# Shaping a minibinder for a Paraburkholderia helix-turn-helix protein

The starting design is a 67-residue minibinder that rests its second and third helices, and the loop between them, against a helix-turn-helix domain-containing protein from Paraburkholderia. All structures and all verdicts on binding here come from computation, not experiment.

Target: MGIGDRLKEERVRLGYTQPDFAALVGASKSSLIRWEAGTKSPDIAHLAEWSTVGLDVLYVATGTRSQPLESTLTKEEEVLLDNYRHSAPEDQAVVRRTASAVAKPRKRSSAA

Starting binder: MSRRERRVRRVRARLARLGLSPRGEAVAREVLELLAEGVPNEAAMEYVASEGDPELYRRIRRVLYAN

In silico complex, binder last:
């Protein structure tokens, strides 16, 4: 499966017709037909524009689905979460209860 | 002349004999360009389908899949 096939797959997933999808990036539907057929490739700028409507650029380019950007957590926080995720459900509950018990009320400056 | 170029020439001649409207001729011209670039029949017919003219679609399809 090539870049063109994955581009078509993403367009269909997003629910666009070829003319409408091409119009999003200022291209003709003939250009999109060529791109989806794999005889030409879209520019990086075209992929960037489609990303604003939910196209997975990494998937189109490589075949690998994007994963969430890694958290801004510290390394210690990442290790804590990894240990938590690999604990049995009973032990996870203990960890949550302990964190709640030792946490002090304070204002949060970020979401989460 | 390459095999692809010979096919495009044959398809062009067949499409010219259809007596298409000016709009139909523009669609046929684009199909020929797509085929000349190596676009397969299925993708070229997607282009034709998007024009929203079922009779034009059937006529061009018959030529591309001739015999």
């Amino acid at each position: 499966m090539g870049i063109g096939d994955r581009l078509k797959e993403e367009r269909v997933r997003l629910g666009y017709t070829q003319p409408d999808f091409a119009a999003l990036v200022g291209a003709s539907k003939s250009s999109l037909i060529r791109w989806e057929a794999g005889t030409k490739s879209p520019d990086i700028a075209h992929l960037a524009e489609w990303s604003t409507v939910g196209l997975d650029v990494l998937y189109v380019a490589t075949g690998t689905r994007s994963q969430p950007l890694e958290s801004t957590l510290t390394k210690e926080e990442e290790v804590l979460l990894d240990n938590y995720r690999h604990s049995a459900p009973e032990d996870q509950a203990v960890v949550r209860r302990t964190a709640s018990a030792v946490a002090k009320p304070r204002k949060r400056s970020s979401a989460a | 002349m390459s095999r692809r170029e010979r096919r495009v020439r044959r398809v062009r001649a067949r499409l010219a004999r259809l007596g298409l409207s000016p709009r139909g001729e523009a669609v046929a011209r684009e199909v020929l360009e797509l085929l000349a670039e190596g676009v397969p029949n299925e993708a070229a017919m997607e282009y034709v389908a998007s024009e929203g003219d079922p009779e034009l679609y059937r006529r061009i399809r018959r030529v591309l899949y001739a015999n």

On the binder's second helix, Glu30, Glu33 and Glu37 form salt bridges with target Arg34, while Leu34 lies against target Ile33 and Arg34. Val39, in the loop, meets target Ala37 and Thr39. On the third helix, Tyr47, Ser50 and Glu51 gather around target Lys29. Every change below is made to the binder.

## The third helix and its neighbours

Pro40 grazes target Ala37, and Tyr47 lies against target Lys29 and Ile33. How does a variant with P40H and Y47I stack up against the starting design?

Far behind it in predicted binding, with no reliable pose. Isoleucine may cover less of the target than the aromatic ring does, though losing proline could also unsettle the loop.

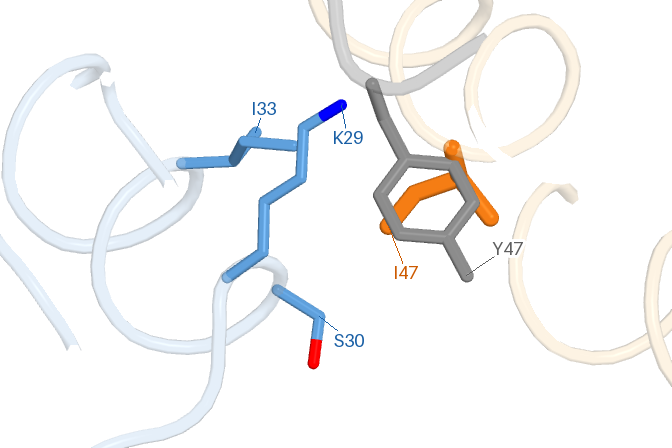
Y47I beside target Lys29, Ser30 and Ile33, with the old side chain gray, the new one orange and target residues blue. Dashes in these pictures mark polar contacts in a single prediction; a bond that most other predictions lack is treated as absent in the text.

Ala43 brushes target Ile33 and Ala37. Glu46 forms a salt bridge with target Lys8 and a hydrogen bond with Gln18, but sits near the target's negative Glu36. Do A43E and E46T make a weaker or stronger partner?

Weaker, the prediction says. Thr46 keeps the hydrogen bond, and the backbone of Tyr47 gains one to target Lys29. Glu43 takes over both the Lys8 bridge and the position near Glu36, so the likely repulsion is only relocated.

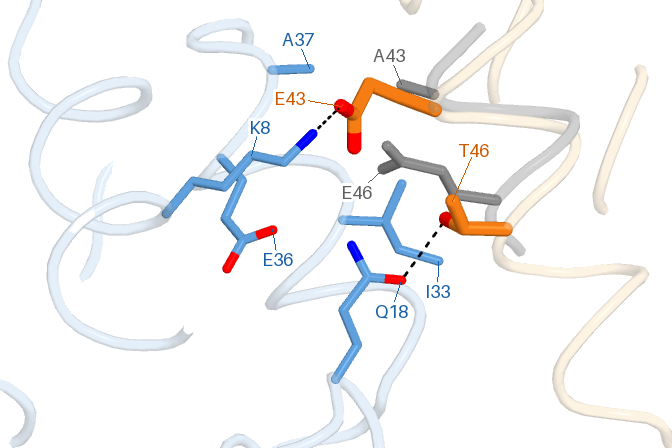
E46T and A43E with target Lys8, Gln18, Ile33, Glu36 and Ala37.

Glu37 lies along target Arg34 and pairs with its charge, while Glu46 still sits among target Lys8, Gln18 and Glu36. Would E37D with E46T disrupt binding?

No, predicted binding improves, and both changes are carried forward. Asp37 keeps the salt bridge, although Glu30 and Glu33 lose theirs, and Val39 now touches target Arg34. Thr46 holds target Gln18, and the backbone bond from Tyr47 to target Lys29 appears again. This time no acid is placed near target Glu36, which may outweigh the lost bridges, but neither change is tested alone.

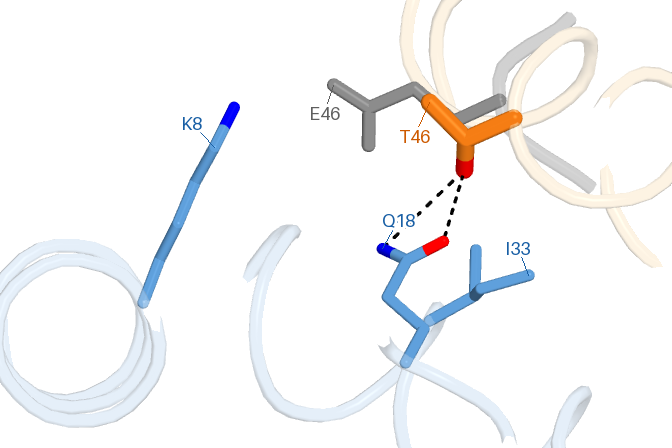
E46T with target Lys8, Gln18 and Ile33.

## Around target Lys29, Ile33 and Arg34

Glu30 hydrogen-bonds to target Ser30, Leu34 rests on target Ile33 and Arg34, and Ser50 lies against target Pro19 and Lys29, hydrogen-bonding to the lysine. Is a variant with E30M, L34Y and S50D worth synthesizing for tighter binding?

No, it is expected to bind far worse, and its placement is uncertain. A lost polar partner, a bulky ring and a new charge beside a proline are all plausible causes.

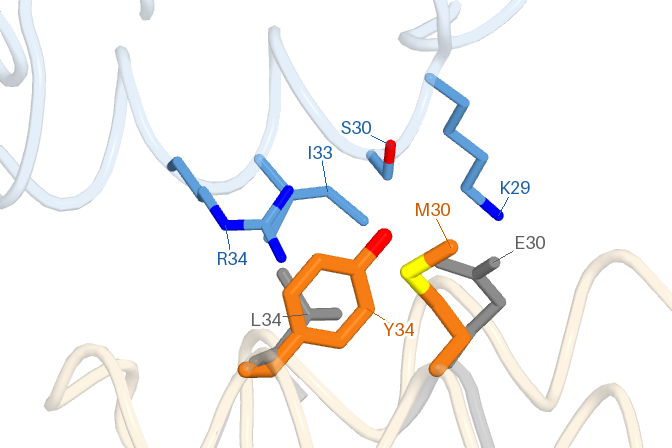
L34Y and E30M with target Lys29, Ser30, Ile33 and Arg34.

Leu34 and Tyr47 both press on target Ile33, reaching target Arg34 and Lys29 respectively. How do L34I and Y47M compare with the best design so far?

They fall far behind in the prediction, with no dependable complex. Both replacements are hydrophobic, which suggests that this patch needs a particular shape as well as a nonpolar surface.

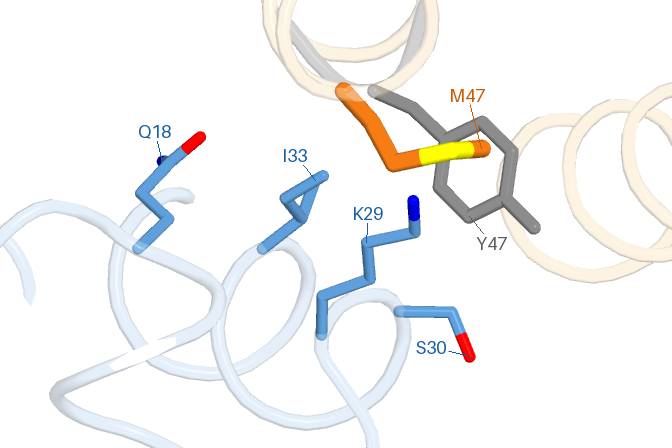
Y47M with target Gln18, Lys29, Ser30 and Ile33.

Pro40 skims target Ala37, Thr46 bonds to target Gln18, and Tyr47 covers target Lys29 and Ile33. Is the P40V, T46S and Y47F variant a weaker or stronger partner?

Much weaker, by computation, and it finds no convincing pose. The changes look mild, removing a backbone constraint, a methyl and a hydroxyl, and no contacts are available to explain the drop.

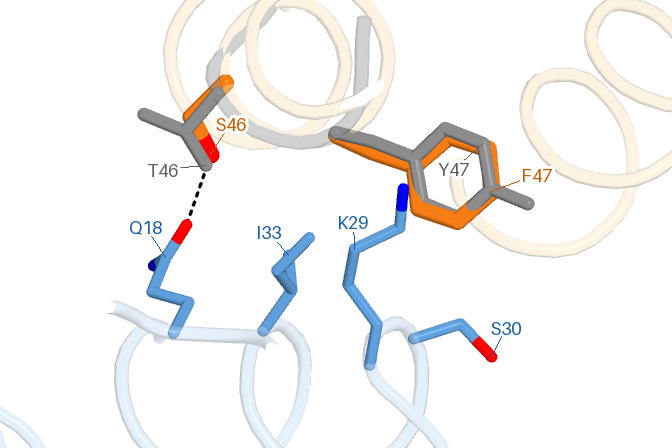
Y47F and T46S with target Gln18, Lys29, Ser30 and Ile33.

Leu34 lies on target Ile33 and Arg34, and Asp37 forms a salt bridge with that arginine. Would L34I and D37H disrupt binding?

Yes, predicted binding suffers badly, leaving no trustworthy pose. Histidine cannot supply the negative charge, and isoleucine, branched next to the backbone, may fit this helix less well than leucine.

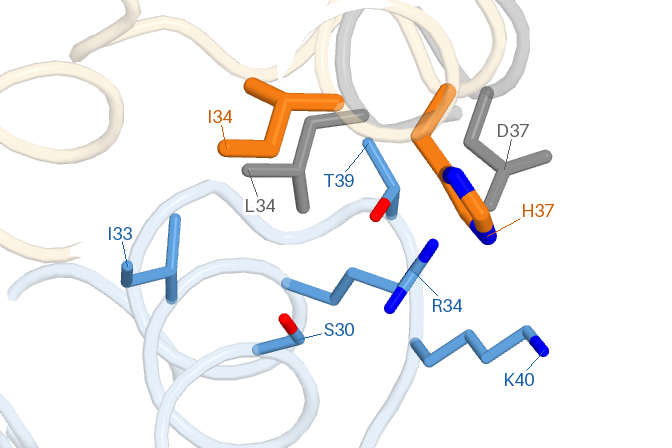
L34I and D37H laid onto the earlier design's pose, with target Ser30, Ile33, Arg34, Thr39 and Lys40.

## The edges of the binding face

The binder's Arg29 has no lasting contact with the target, its Glu33 only brushes target Arg34, and its Ala43 grazes target Ile33. Is a variant with R29A, E33S and A43D worth making?

Yes, it is predicted to bind better, and all three changes are carried forward. Ser33 hydrogen-bonds to target Arg34, Asp43 settles against target Ala37, and Ala29 stays clear of the interface. Short polar side chains seem to suit these edges: unlike the earlier Glu43, aspartate shows no close approach to target Glu36. The credit cannot be divided among the three.

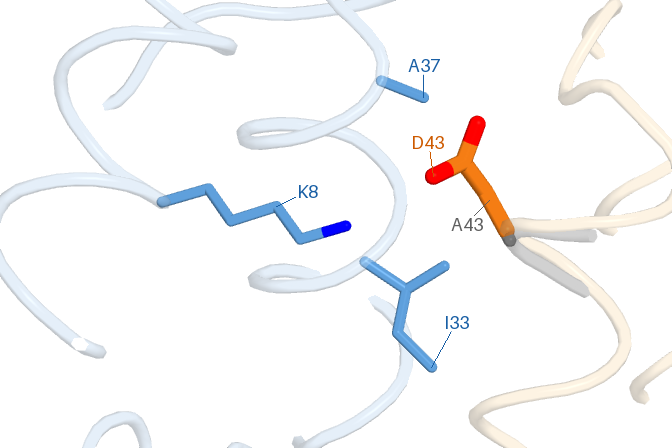
A43D with target Lys8, Ile33 and Ala37.

Glu30 bonds to target Ser30, Gly38 just reaches target Thr39, and Tyr47 rests on target Lys29 and Ile33. Where do E30L, G38L and Y47F stand against the best design so far?

Far behind in modelled binding, without a credible pose. Leucine cannot make the side-chain hydrogen bond at position 30, and replacing glycine may strain the turn between the helices.

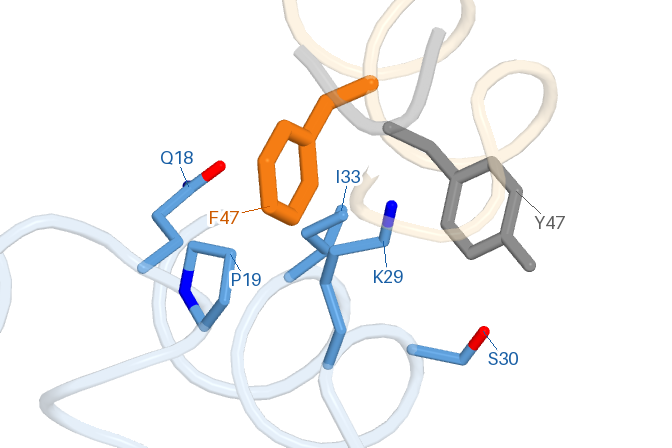
Y47F laid onto the earlier design's pose, with target Gln18, Pro19, Lys29, Ser30 and Ile33.

## Facing target Lys29 and Ser30

Do E30L and Y47V, replacing the glutamate bonded to target Ser30 and the ring lying over target Lys29 and Ile33, give a weaker or stronger partner?

A much weaker one is predicted, with no clear docking position. Valine is probably too small to cover the same surface, and the hydrogen-bonding group at position 30 is gone as well.

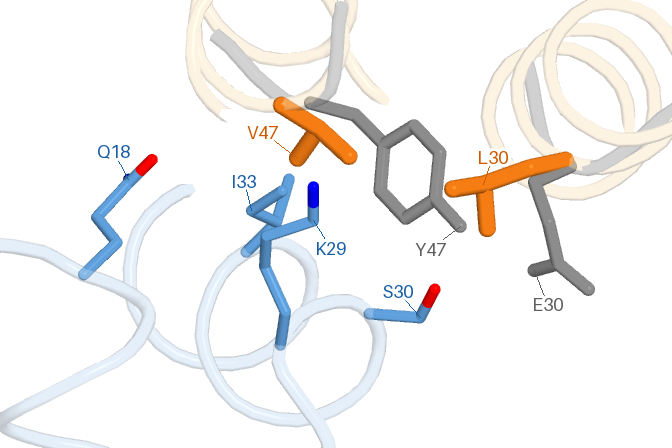
Y47V and E30L laid onto the earlier design's pose, with target Gln18, Lys29, Ser30 and Ile33.

Glu30 bonds to target Ser30, and Glu51 forms a salt bridge with target Lys29. Would E30K and E51A disrupt binding?

Yes, severely, according to the model. The binder adopts a different pose, in which neither Lys30 nor Ala51 keeps steady contact with the target. Removing two acids and adding a base probably makes a poor match for this positively charged face.

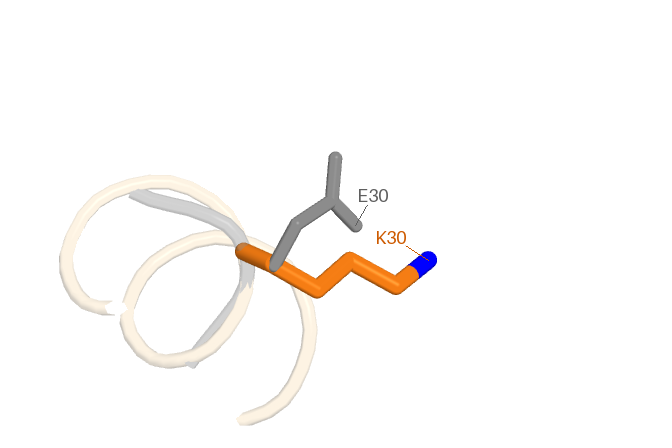
E30K, with the old binder laid onto the new pose and no target residue close enough to draw.

Thr46 bonds to target Gln18, Tyr47 lies on target Lys29 and Ile33, and Ser50 touches target Pro19 and bonds to Lys29. Is the T46Q, Y47F and S50F variant worth synthesizing?

No, its predicted binding is far worse. Phe47 lies against target Lys29, Ser30 and Ile33, Phe50 meets target Gln18, Pro19 and Lys29, and Glu30 regains its bridge to target Arg34. However, Gln46 hardly reaches the target, and all three positions lose their hydrogen bonds. Leu34 also leaves target Ile33, and Asp43 leaves target Ala37. The added bulk may shift the binder out of its close fit.

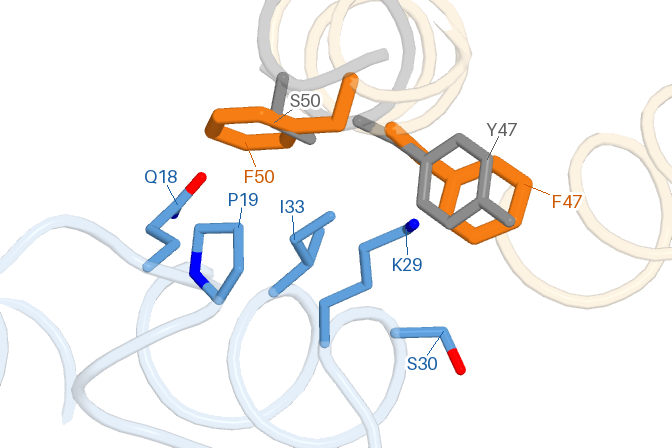
Y47F and S50F with target Gln18, Pro19, Lys29, Ser30 and Ile33.

## Charged and polar contacts on both helices

Asp43 rests against target Ala37, and Glu51 pairs with target Lys29. How does a variant with D43E and E51R measure up to the best design so far?

It trails far behind in the prediction and has no reliable pose. Arginine would face a lysine of like charge, and the longer Glu43 may again approach target Glu36.

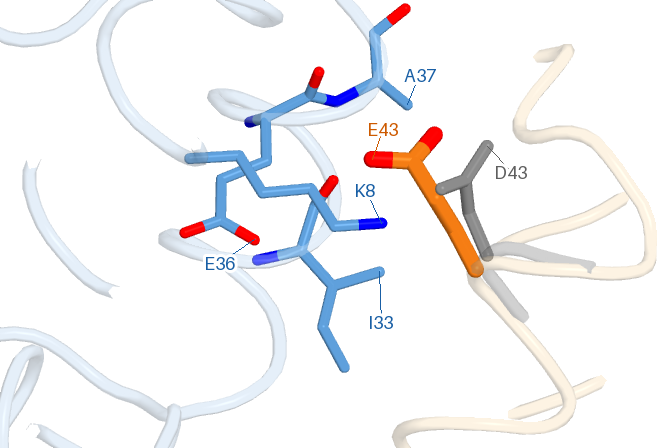
D43E laid onto the earlier design's pose, with target Lys8, Ile33, Glu36 and Ala37.

Glu30 and Ser33 hydrogen-bond to target Ser30 and Arg34 respectively. Do E30L and S33K make the binder a weaker or stronger partner?

Far weaker, the computation suggests, with no settled placement. Both bonds are probably lost, and lysine would bring a positive charge up to the target's arginine.

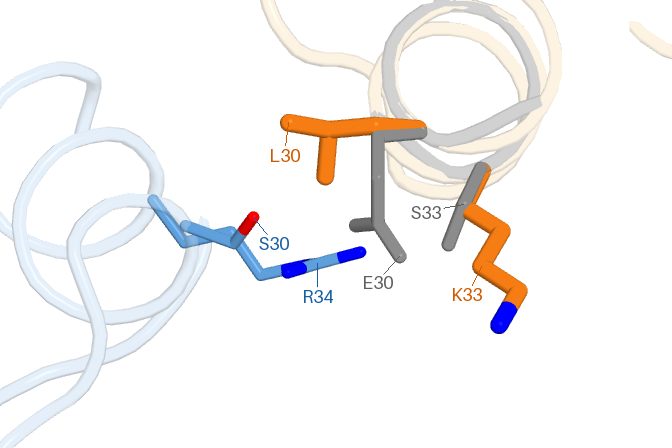
S33K and E30L laid onto the earlier design's pose, with target Ser30 and Arg34.

Glu30 bonds to target Ser30, Asp37 pairs with target Arg34, and Tyr47 covers target Lys29 and Ile33. Would E30D, D37E and Y47R disrupt binding?

Yes, a large loss is predicted, and no convincing complex forms. Glu37 is compatible with the starting pose, so suspicion falls more on arginine beside target Lys29, or on the shorter reach of Asp30.

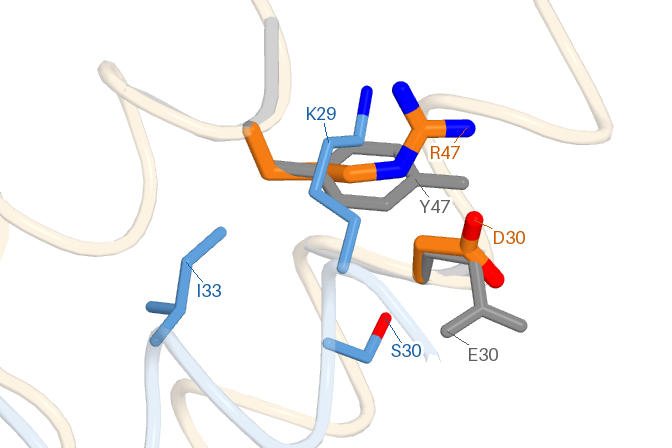
Y47R and E30D laid onto the earlier design's pose, with target Lys29, Ser30 and Ile33.

Is it worth making D43G and E51G, which remove the side chains touching target Ala37 and pairing with target Lys29?

No, the variant is expected to bind far worse, and its pose is uncertain. Glycine can replace neither contact, and two glycines may also loosen the third helix.

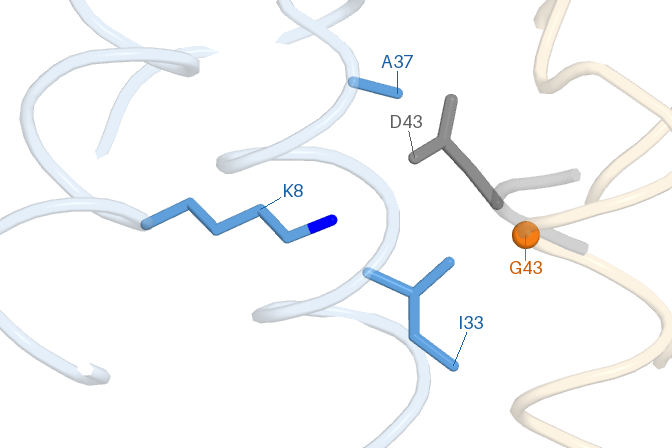
D43G with target Lys8, Ile33 and Ala37.

Leu34 lies on target Ile33 and Arg34, Thr46 bonds to target Gln18, and Ser50 touches target Pro19 and bonds to Lys29. How do L34M, T46R and S50A fare against the best design so far?

They are far behind in predicted binding, with no dependable pose. Alanine lacks the serine hydroxyl, arginine could be repelled by nearby target Lys8, and methionine may fit less snugly than leucine.

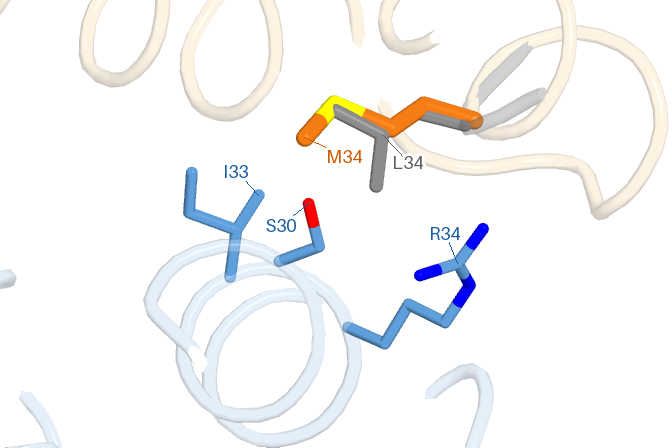
L34M laid onto the earlier design's pose, with target Ser30, Ile33 and Arg34.

Asp37 and Glu51 form salt bridges with target Arg34 and Lys29 respectively. Is the D37N and E51D variant a weaker or stronger partner?

Much weaker in the model, which cannot place it with confidence. One change removes a charge and the other shortens a side chain, so both bridges may suffer.

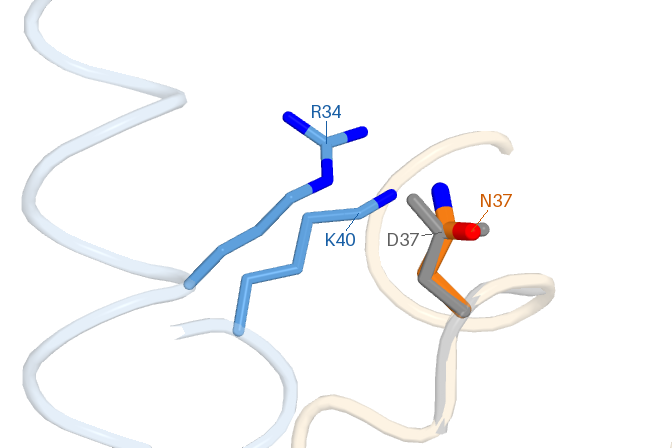
D37N laid onto the earlier design's pose, with target Arg34 and Lys40.

## What this target wants from a binder

The best design overall carries R29A, E33S, E37D, A43D and E46T. It is predicted to bind better than the starting design, and its interface is modelled with confidence.

Its sequence: MSRRERRVRRVRARLARLGLSPRGEAVAAEVLSLLADGVPNEDAMTYVASEGDPELYRRIRRVLYAN

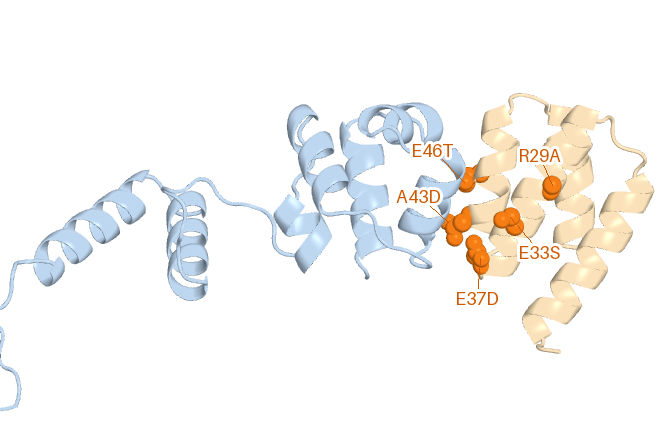
The whole final complex, with the target pale blue, the binder pale orange and the side chains that differ from the start as orange spheres.

The predictions favor a compact nonpolar centre, with the binder's Leu34 and Tyr47 on target Ile33 and Val39 against target Arg34, Ala37 and Thr39. Around it they favor acids facing the target's positive charges, Asp37 at target Arg34 and Glu51 at target Lys29, with Glu30 hydrogen-bonded to target Ser30. Short polar side chains complete the rim: Ser33 at target Arg34, Asp43 at target Ala37, Thr46 at target Gln18, and Ser50 at target Pro19 and Lys29.

Every variant that replaces the binder's Glu30, Leu34, Tyr47, Ser50 or Glu51 is predicted to do far worse, even with a similar residue, although changes always come in groups and no single one can be blamed. The predictions favor keeping those five, and avoiding positive charges opposite target Lys29 and Arg34, long acids near target Glu36, and extra bulk at binder positions 46 and 50.